# Worked questions on a minibinder for YyaC

The target is the spore protease YyaC from Bacillota; the sequence shown may be one domain of it.

Target sequence: MNRKGGLFSQERAKQYVSHTDSSAANQIQAILASSLRKAAGRPLVTVCIGTDRSTGDSLGPLVGTKLENMKLGRLHVYGTLSDPVHAVNMKDKLKDIHHIHKNPFIIAVDACLGRVKSVGSFQIGDGPLKPGAGVQKDLPEIGDVHINGIVNVSGFMEYFVLQNTRLHLVMSMANVLAEGLQLTDKTEGRQERLSPFHKLTRRI

Starting binder, 76 residues: HPETEEERRARIAFARELRRRLRAEYDRKQRLGLPSPITEPIFREMMRFLERAKRKGGEETNDKLAAVENVLDILQ

In silico complex, binder last:
């Protein structure tokens, strides 16, 4: 028996992407593409968590709203400004999602607090959002892949700090993440179109 | 990485400036009846932290100093 971490786990280390990097959306797409190798044949769903009650908690709904206005081929989106996913309705929304989509591969998106050096970055990793990692600490674990947007500093008056987060930062982050998810959607669609069976049926 | 003497002096100067800014914002709210998210409990907690930040450095302290600055920048 060995209680030191990593003995029975093969999860990849979490990766960070700054929203100010000119290649941020492409980096997000590349990271997600690696994780999506486990999603073969499964419906792709993003669940964008948060509300518009504070600027810091609005990252998810802003991303979801931006995605809803795009032409997505494969990715199904839940959590928008007009129809948010949050602690009160999460369980019901998840039941609906699993009813509509058979065995969905879920990309969970939420805002969180972190180190000052990490503010403005996305933390992306395999596995679900963990309790206490996001700004809504009562949420159940959700997702096969998680994306945390670090919108402000942790460990200091967190409720107050979250309410006093710059909207410009959150909007800039939401733009980049929505673009990255859009790129992910496009890449998954192209791979499906290149199937040899698809070419044969077109000619016959 | 250990804090240099220059870094220590900069941290102390920064904490003092943030304390001055925080006092000014709080006093303005009280004197003029202006709305502010900095209530008396928030003010006291921030003031206590800024005093500790003059005595103890580190990355966690620097993160918290940045959080105070962000709030004050938003409030002007």
């Amino acid at each position: 028996m060995n209680r030191k971490g990593g003995l029975f786990s093969q999860e990849r280390a979490k990766q960070y992407v700054s929203h100010t990097d000119s290649s941020a959306a492409n980096q997000i797409q590349a990271i997600l593409a690696s994780s999506l190798r486990k999603a073969a044949g499964r419906p792709l769903v993003t669940v964008c968590i948060g509300t518009d009650r504070s600027t810091g908690d609005s990252l998810g709904p802003l991303v979801g709203t931006k995605l809803e206005n795009m032409k997505l081929g494969r990715l199904h989106v839940y959590g928008t400004l007009s129809d948010p996913v949050h602690a009160v309705n999460m369980k019901d929304k998840l039941k609906d999602i699993h009813h509509i989509h058979k065995n969905p591969f879920i990309i969970a998106v939420d805002a969180c607090l972190g180190r000052v050096k990490s503010v403005g970055s996305f933390q992306i990793g395999d596995g679900p959002l963990k309790p206490g990692a996001g700004v809504q600490k009562d949420l159940p674990e959700i997702g096969d892949v998680h994306i945390n947007g670090i919108v402000n500093v942790s460990g200091f008056m967190e409720y107050f700090v979250l309410q006093n987060t710059r909207l410009h930062l959150v909007m800039s982050m939401a733009n980049v993440l929505a673009e990255g998810l859009q790129l992910t959607d496009k890449t998954e669609g192209r791979q499906e179109r290149l199937s040899p069976f698809h070419k044969l049926t077109r000619r016959i | 990485h250990p804090e240099t003497e220059e870094e220590r002096r900069a941290r102390i100067a920064f904490a003092r400036e943030l304390r001055r800014r925080l006092r000014a914002e709080y006093d303005r709210k009280q004197r003029l009846g202006l709305p502010s998210p900095i209530t008396e409990p928030i003010f006291r907690e921030m003031m206590r932290f800024l005093e500790r930040a003059k005595r103890k450095g580190g990355e966690e302290t620097n993160d918290k100093l940045a959080a105070v600055e962000n709030v004050l920048d938003i409030l002007q």

Every structure and every verdict below is computed; nobody has measured how tightly these designs bind.

## 1. K64->L + I74->S

Estimate whether K64->L + I74->S improves, impairs, or maintains binding.

It likely impairs binding, so the starting design remains the parent. Both positions are on the binder's helix 3. The first mutation swaps a positive charge for a greasy side chain, and the second swaps a greasy side chain for a small polar one. Neither the parent nor the variant has a reliably predicted placement on the target, so there are no contacts to explain the result. Because the mutations came together, the loss can't be assigned to either.

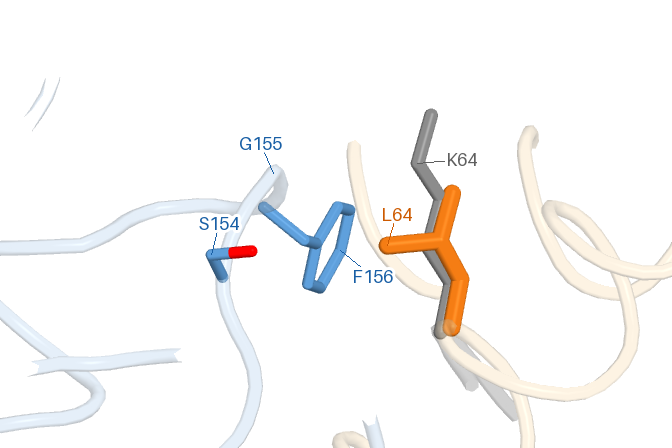
Close-up of K64->L, with the old side chain in gray, the new one in orange and target residues S154, G155 and F156 in blue. Each close-up shows one of several predicted models, with close polar atoms joined by dashes; the text goes by what most predictions agree on, which may be fewer bonds.

## 2. M46->L

Would you expect M46->L to destabilise the binder–target complex?

No, complex stability likely stays about the same, and the parent is kept. M46 is on the binder's helix 2. Methionine and leucine are both hydrophobic and similar in size, so this is a mild exchange, which may be why the prediction hardly moves. The model still doesn't place either version dependably, so that inference rests on the side chains alone and not on any observed contact.

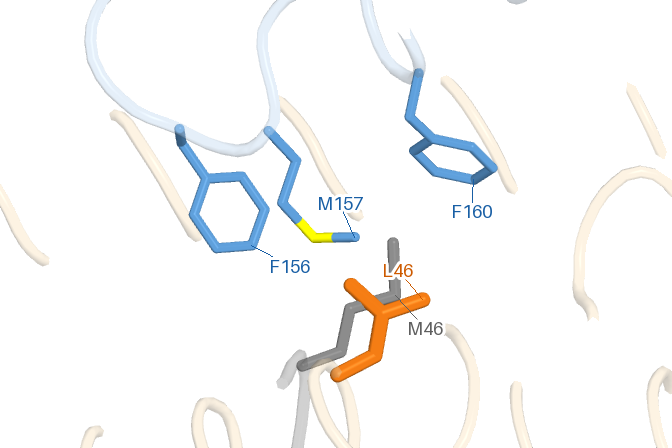
Close-up of M46->L, with target residues F156, M157 and F160.

## 3. D63->I + I74->T

Does D63->I + I74->T undermine what the parent already does well against the target?

Yes, it likely undermines it, and the parent stays as it was. On helix 3, D63 gives up its negative charge for a bulky hydrophobic group, while I74 becomes smaller and more polar. Neither residue has a trustworthy modelled position before or after, so the contacts don't explain the drop. As in the first variant, a change at I74 comes with a second mutation, and its own effect remains unknown.

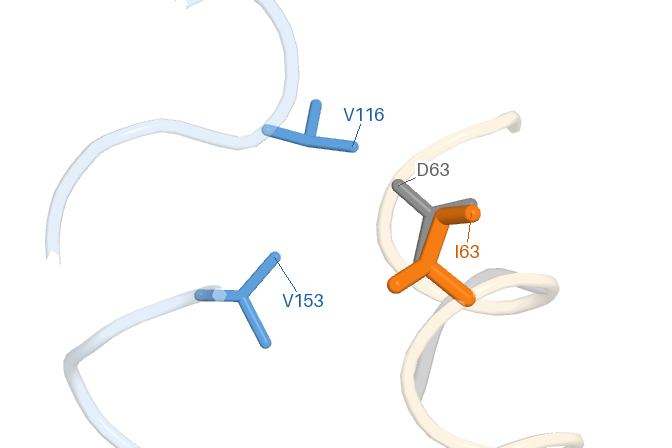
Close-up of D63->I, with the old binder laid onto the new pose and target residues V116 and V153 drawn.

## 4. V71->S

Estimate whether V71->S improves, impairs, or maintains binding.

It likely maintains binding, at about the parent's level, and the mutation is not carried forward. V71 is on helix 3 and has no dependable placement in the parent. In the variant, S71 is modelled against the target's F160. That is a contact, but a small polar side chain offers little to a large aromatic ring, which may be why it brings no predicted gain.

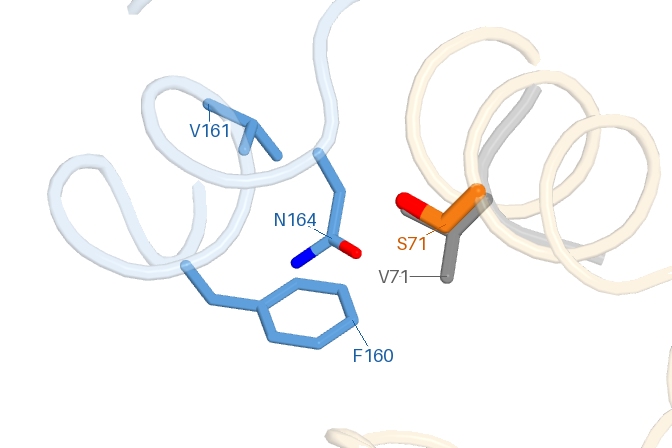
Close-up of V71->S, with target residues F160, V161 and N164.

## 5. K64->E + V71->K

Would you expect K64->E + V71->K to destabilise the binder–target complex?

Yes, the complex is likely destabilised, and the parent is kept. Helix 3 changes in two places: K64 reverses its charge, and V71 trades a compact hydrophobic group for a long, positively charged one. The placement is uncertain both before and after, so no contact can be blamed. Nor can the two mutations be separated. All that can be said is that the pair is predicted to be unfavorable.

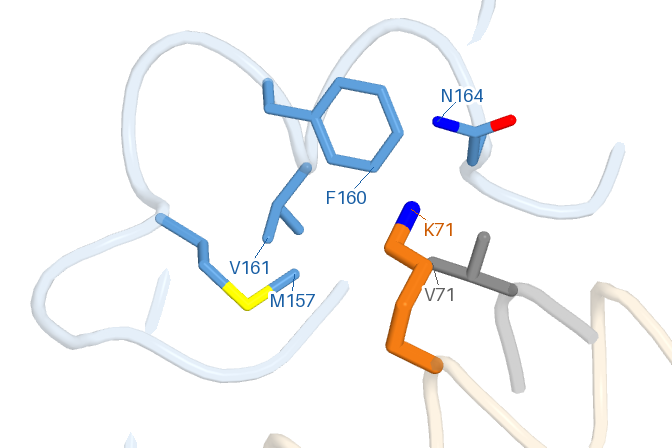
Close-up of V71->K, with target residues M157, F160, V161 and N164.

## 6. I42->L + A66->V

Does I42->L + A66->V undermine what the parent already does well against the target?

No, it likely builds on it, and by a large margin. This variant becomes the new parent. It is also the first with a confidently modelled interface at these positions. L42, on helix 2, rests against the target's M157, and V66, on helix 3, rests against V116. Both are hydrophobic pairings. Valine is larger than alanine and can cover more of a greasy neighbor, which may help, but the two mutations arrived together and neither can claim the gain.

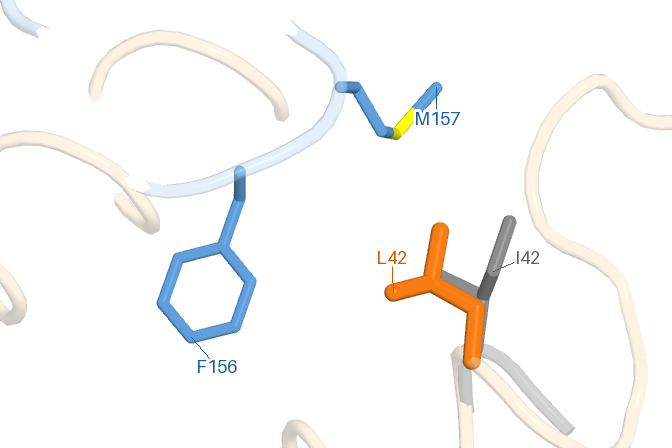
Close-up of I42->L, with the old binder laid onto the new pose and target residues F156 and M157 drawn.

## 7. A67->N

Estimate whether A67->N improves, impairs, or maintains binding.

It likely improves binding, and the variant becomes the new parent. A67, on helix 3, only grazes the target loop V153, S154, G155 and F156. N67 sits firmly against S154, G155 and F156, and its side chain hydrogen-bonds to the backbone of F156. Elsewhere, the binder's E45 now touches F156, and D63 hydrogen-bonds to the backbone of V116. A polar side chain that can reach exposed loop backbone probably suits this spot better than alanine, which has no side-chain hydrogen-bonding group.

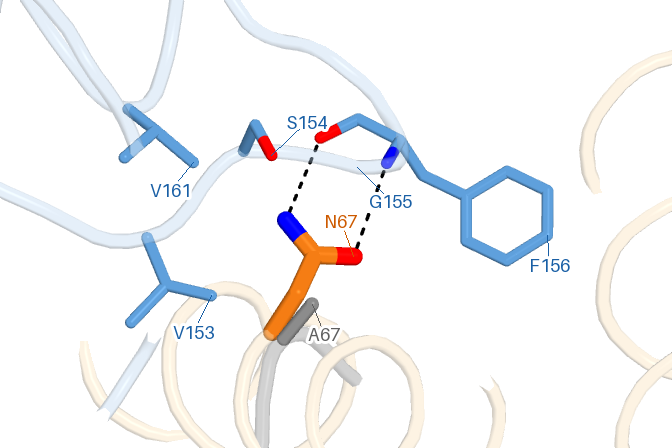
Close-up of A67->N, with target residues V153, S154, G155, F156 and V161.

## 8. V66->A + N67->Q

Would you expect V66->A + N67->Q to destabilise the binder–target complex?

Yes, the complex is likely destabilised, and severely; the parent is kept. A66 still touches V116, though with a smaller side chain. Q67 hydrogen-bonds to the backbone of both V153 and F156, one more partner than N67 had, yet it loses its contact with S154. So counting hydrogen bonds would mislead here. Glutamine's extra length may fit this tight loop poorly, but the shrinking of V66 could also contribute, and this variant doesn't separate the two.

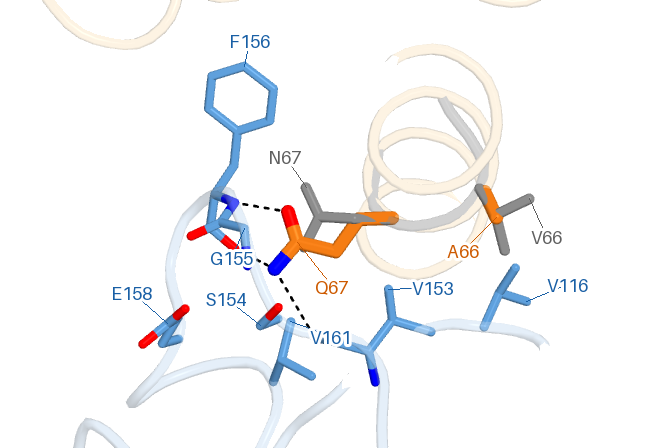
Close-up of V66->A and N67->Q, with target residues V116, V153, S154, G155, F156, E158 and V161.

## 9. V68->Q

Does V68->Q undermine what the parent already does well against the target?

Yes, it likely undermines it badly, and the parent stays. In the parent, V68 on helix 3 lies against the target's F156, a hydrophobic side chain beside an aromatic one. With Q68 the model no longer places the binder reliably. The mutation is alone here, so the predicted loss is its own. The likely reason is that a polar amide is a poor partner for F156's greasy ring.

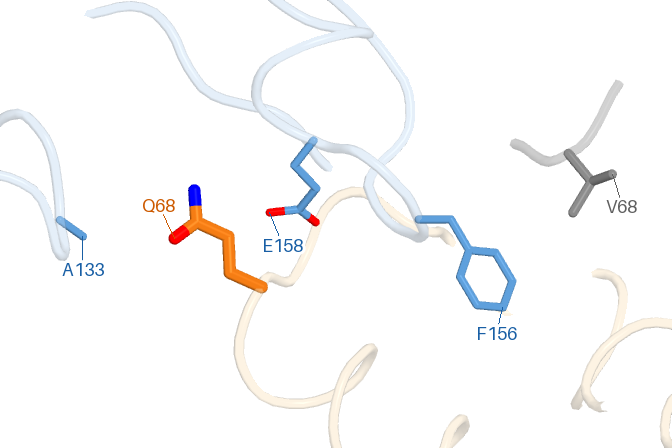
Close-up of V68->Q, with the variant laid onto the earlier design's pose and target residues A133, F156 and E158 drawn.

## 10. I38->E + K64->M

Estimate whether I38->E + K64->M improves, impairs, or maintains binding.

It likely impairs binding by a wide margin, so the parent is unchanged. I38 is in the loop before helix 2 and touches M157; E38 holds no lasting contact with the target. Its neighbor P37 also loses M157 and F160. At position 64, by contrast, M64 keeps F156 and adds G155. The contacts point toward I38->E, since a charged group is ill-suited to a hydrophobic patch, but the mutations weren't tested separately.

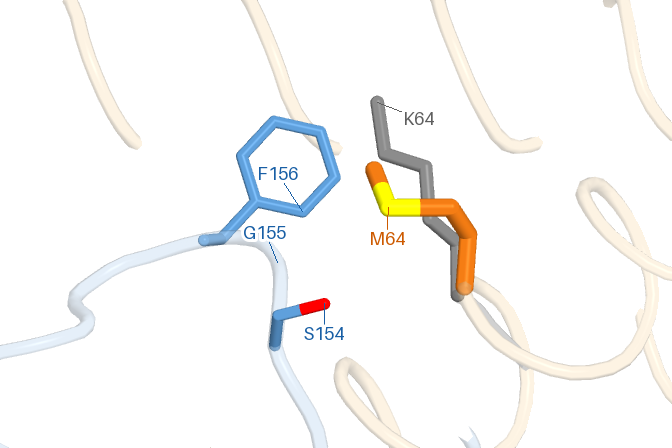
Close-up of K64->M, with target residues S154, G155 and F156.

## 11. N67->D

Would you expect N67->D to destabilise the binder–target complex?

Yes, the complex is likely strongly destabilised, and the parent is kept. Aspartate is almost the same size as asparagine, and D67 keeps both its contact with F156 and the hydrogen bond to that residue's backbone. What disappears is the contact with S154. The other difference is a negative charge in place of a neutral amide, and that charge is probably unwelcome against this loop. Here the mutation stands alone, so position 67 itself is sensitive.

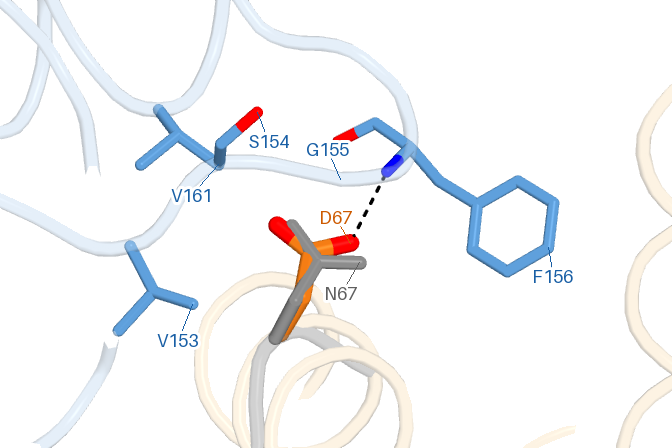
Close-up of N67->D, with target residues V153, S154, G155, F156 and V161.

## 12. V71->Q

Does V71->Q undermine what the parent already does well against the target?

Yes, it likely undermines it heavily, and V71 stays in the parent. V71 touches M157; Q71 touches M157 and also F160, so it gains a neighbor and still does worse. A polar side chain between two hydrophobic residues is a plausible cause. The damage also spreads along helix 3: N67 loses S154, and N70 loses its hydrogen bond to the target's N152.

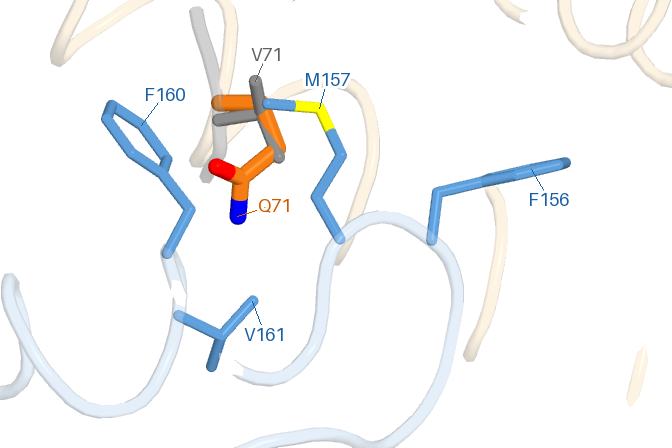
Close-up of V71->Q, with target residues F156, M157, F160 and V161.

## 13. K64->I

Estimate whether K64->I improves, impairs, or maintains binding.

It likely maintains binding, about level with the parent, which is kept. K64 on helix 3 lies against F156, and I64 does the same. Losing the positive charge seems to cost little, perhaps because the lysine has no charged partner on the target in the model. Position 64 looks tolerant of this exchange, at least.

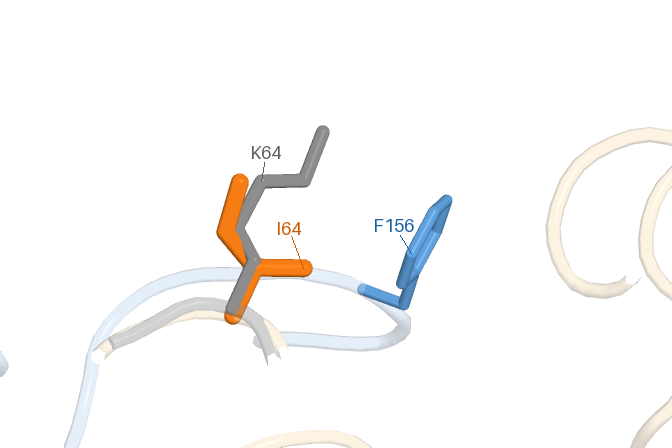
Close-up of K64->I, with target residue F156.

## 14. N70->T

Would you expect N70->T to destabilise the binder–target complex?

No, the complex is likely stabilised, and the variant becomes the new parent. N70, on helix 3, hydrogen-bonds to N152. T70 gives up that bond and rests against V161 instead. Threonine carries a methyl group that can sit well beside a hydrophobic valine, which may more than repay the lost bond. It also suggests that losing the N152 bond was not, by itself, what sank V71->Q.

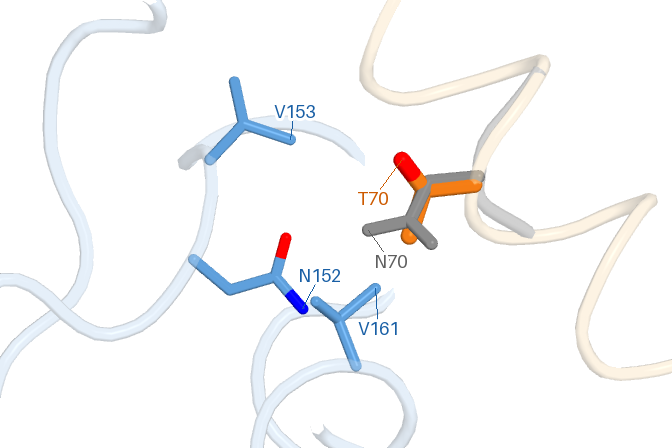
Close-up of N70->T, with target residues N152, V153 and V161.

## 15. D63->E

Does D63->E undermine what the parent already does well against the target?

Yes, it likely undermines it, and D63 is retained. D63, on helix 3, touches R115 and V116, forms a salt bridge with R115 and hydrogen-bonds to the backbone of V116. E63 keeps the contacts and the hydrogen bond but loses the salt bridge, and N67 loses V153. The charge is the same, so the longer side chain is the likely problem.

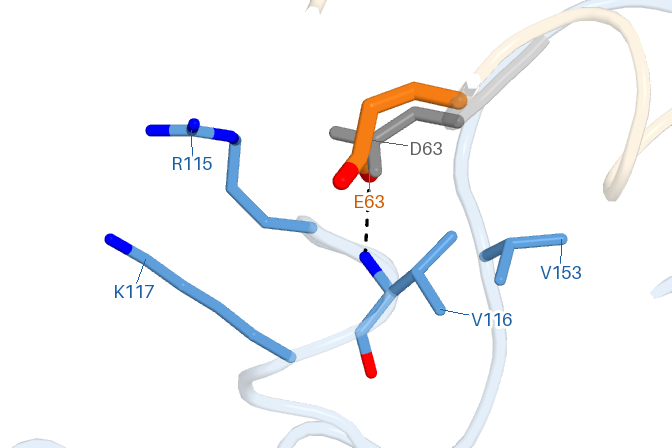
Close-up of D63->E, with target residues R115, V116, K117 and V153.

## The best design

The best design overall is the parent from variant 14, which carries I42->L, A66->V, A67->N and N70->T. It is predicted to be far better than the start, with a confidently modelled interface.

Final binder: HPETEEERRARIAFARELRRRLRAEYDRKQRLGLPSPITEPLFREMMRFLERAKRKGGEETNDKLVNVETVLDILQ

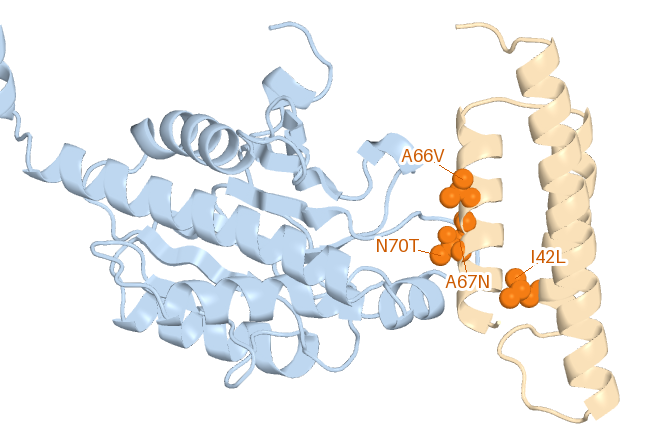
The whole final complex, with the target pale blue, the binder pale orange and the side chains that differ from the start as orange spheres.

## What this target wants from a binder

The predictions favor a hydrophobic face built around the target's F156, M157 and F160. In the final model, P37, I38, L42 and V71 meet M157; M46, F49, K64 and V68 meet F156; and P37, I74 and L75 meet F160. Keep V68 and V71 hydrophobic, since glutamine is predicted to be costly at either. A charge at I38 also looks unwise, though it was tried only alongside another mutation. Position 64 is more forgiving: isoleucine does about as well as lysine.

Position 67 wants asparagine, neutral and short, against the S154 to F156 loop. Aspartate is predicted to do much worse, and glutamine looks poor too, though it was tested together with V66->A. Position 63 wants aspartate, which pairs with R115; E59 makes a salt bridge to the same arginine but was never varied. Threonine is favored at 70, beside V161, and valine at 66, beside V116, is reasonable but not proven on its own.

The broader lesson is to match character and size before counting contacts: several variants keep or gain contacts and are still predicted to bind less well.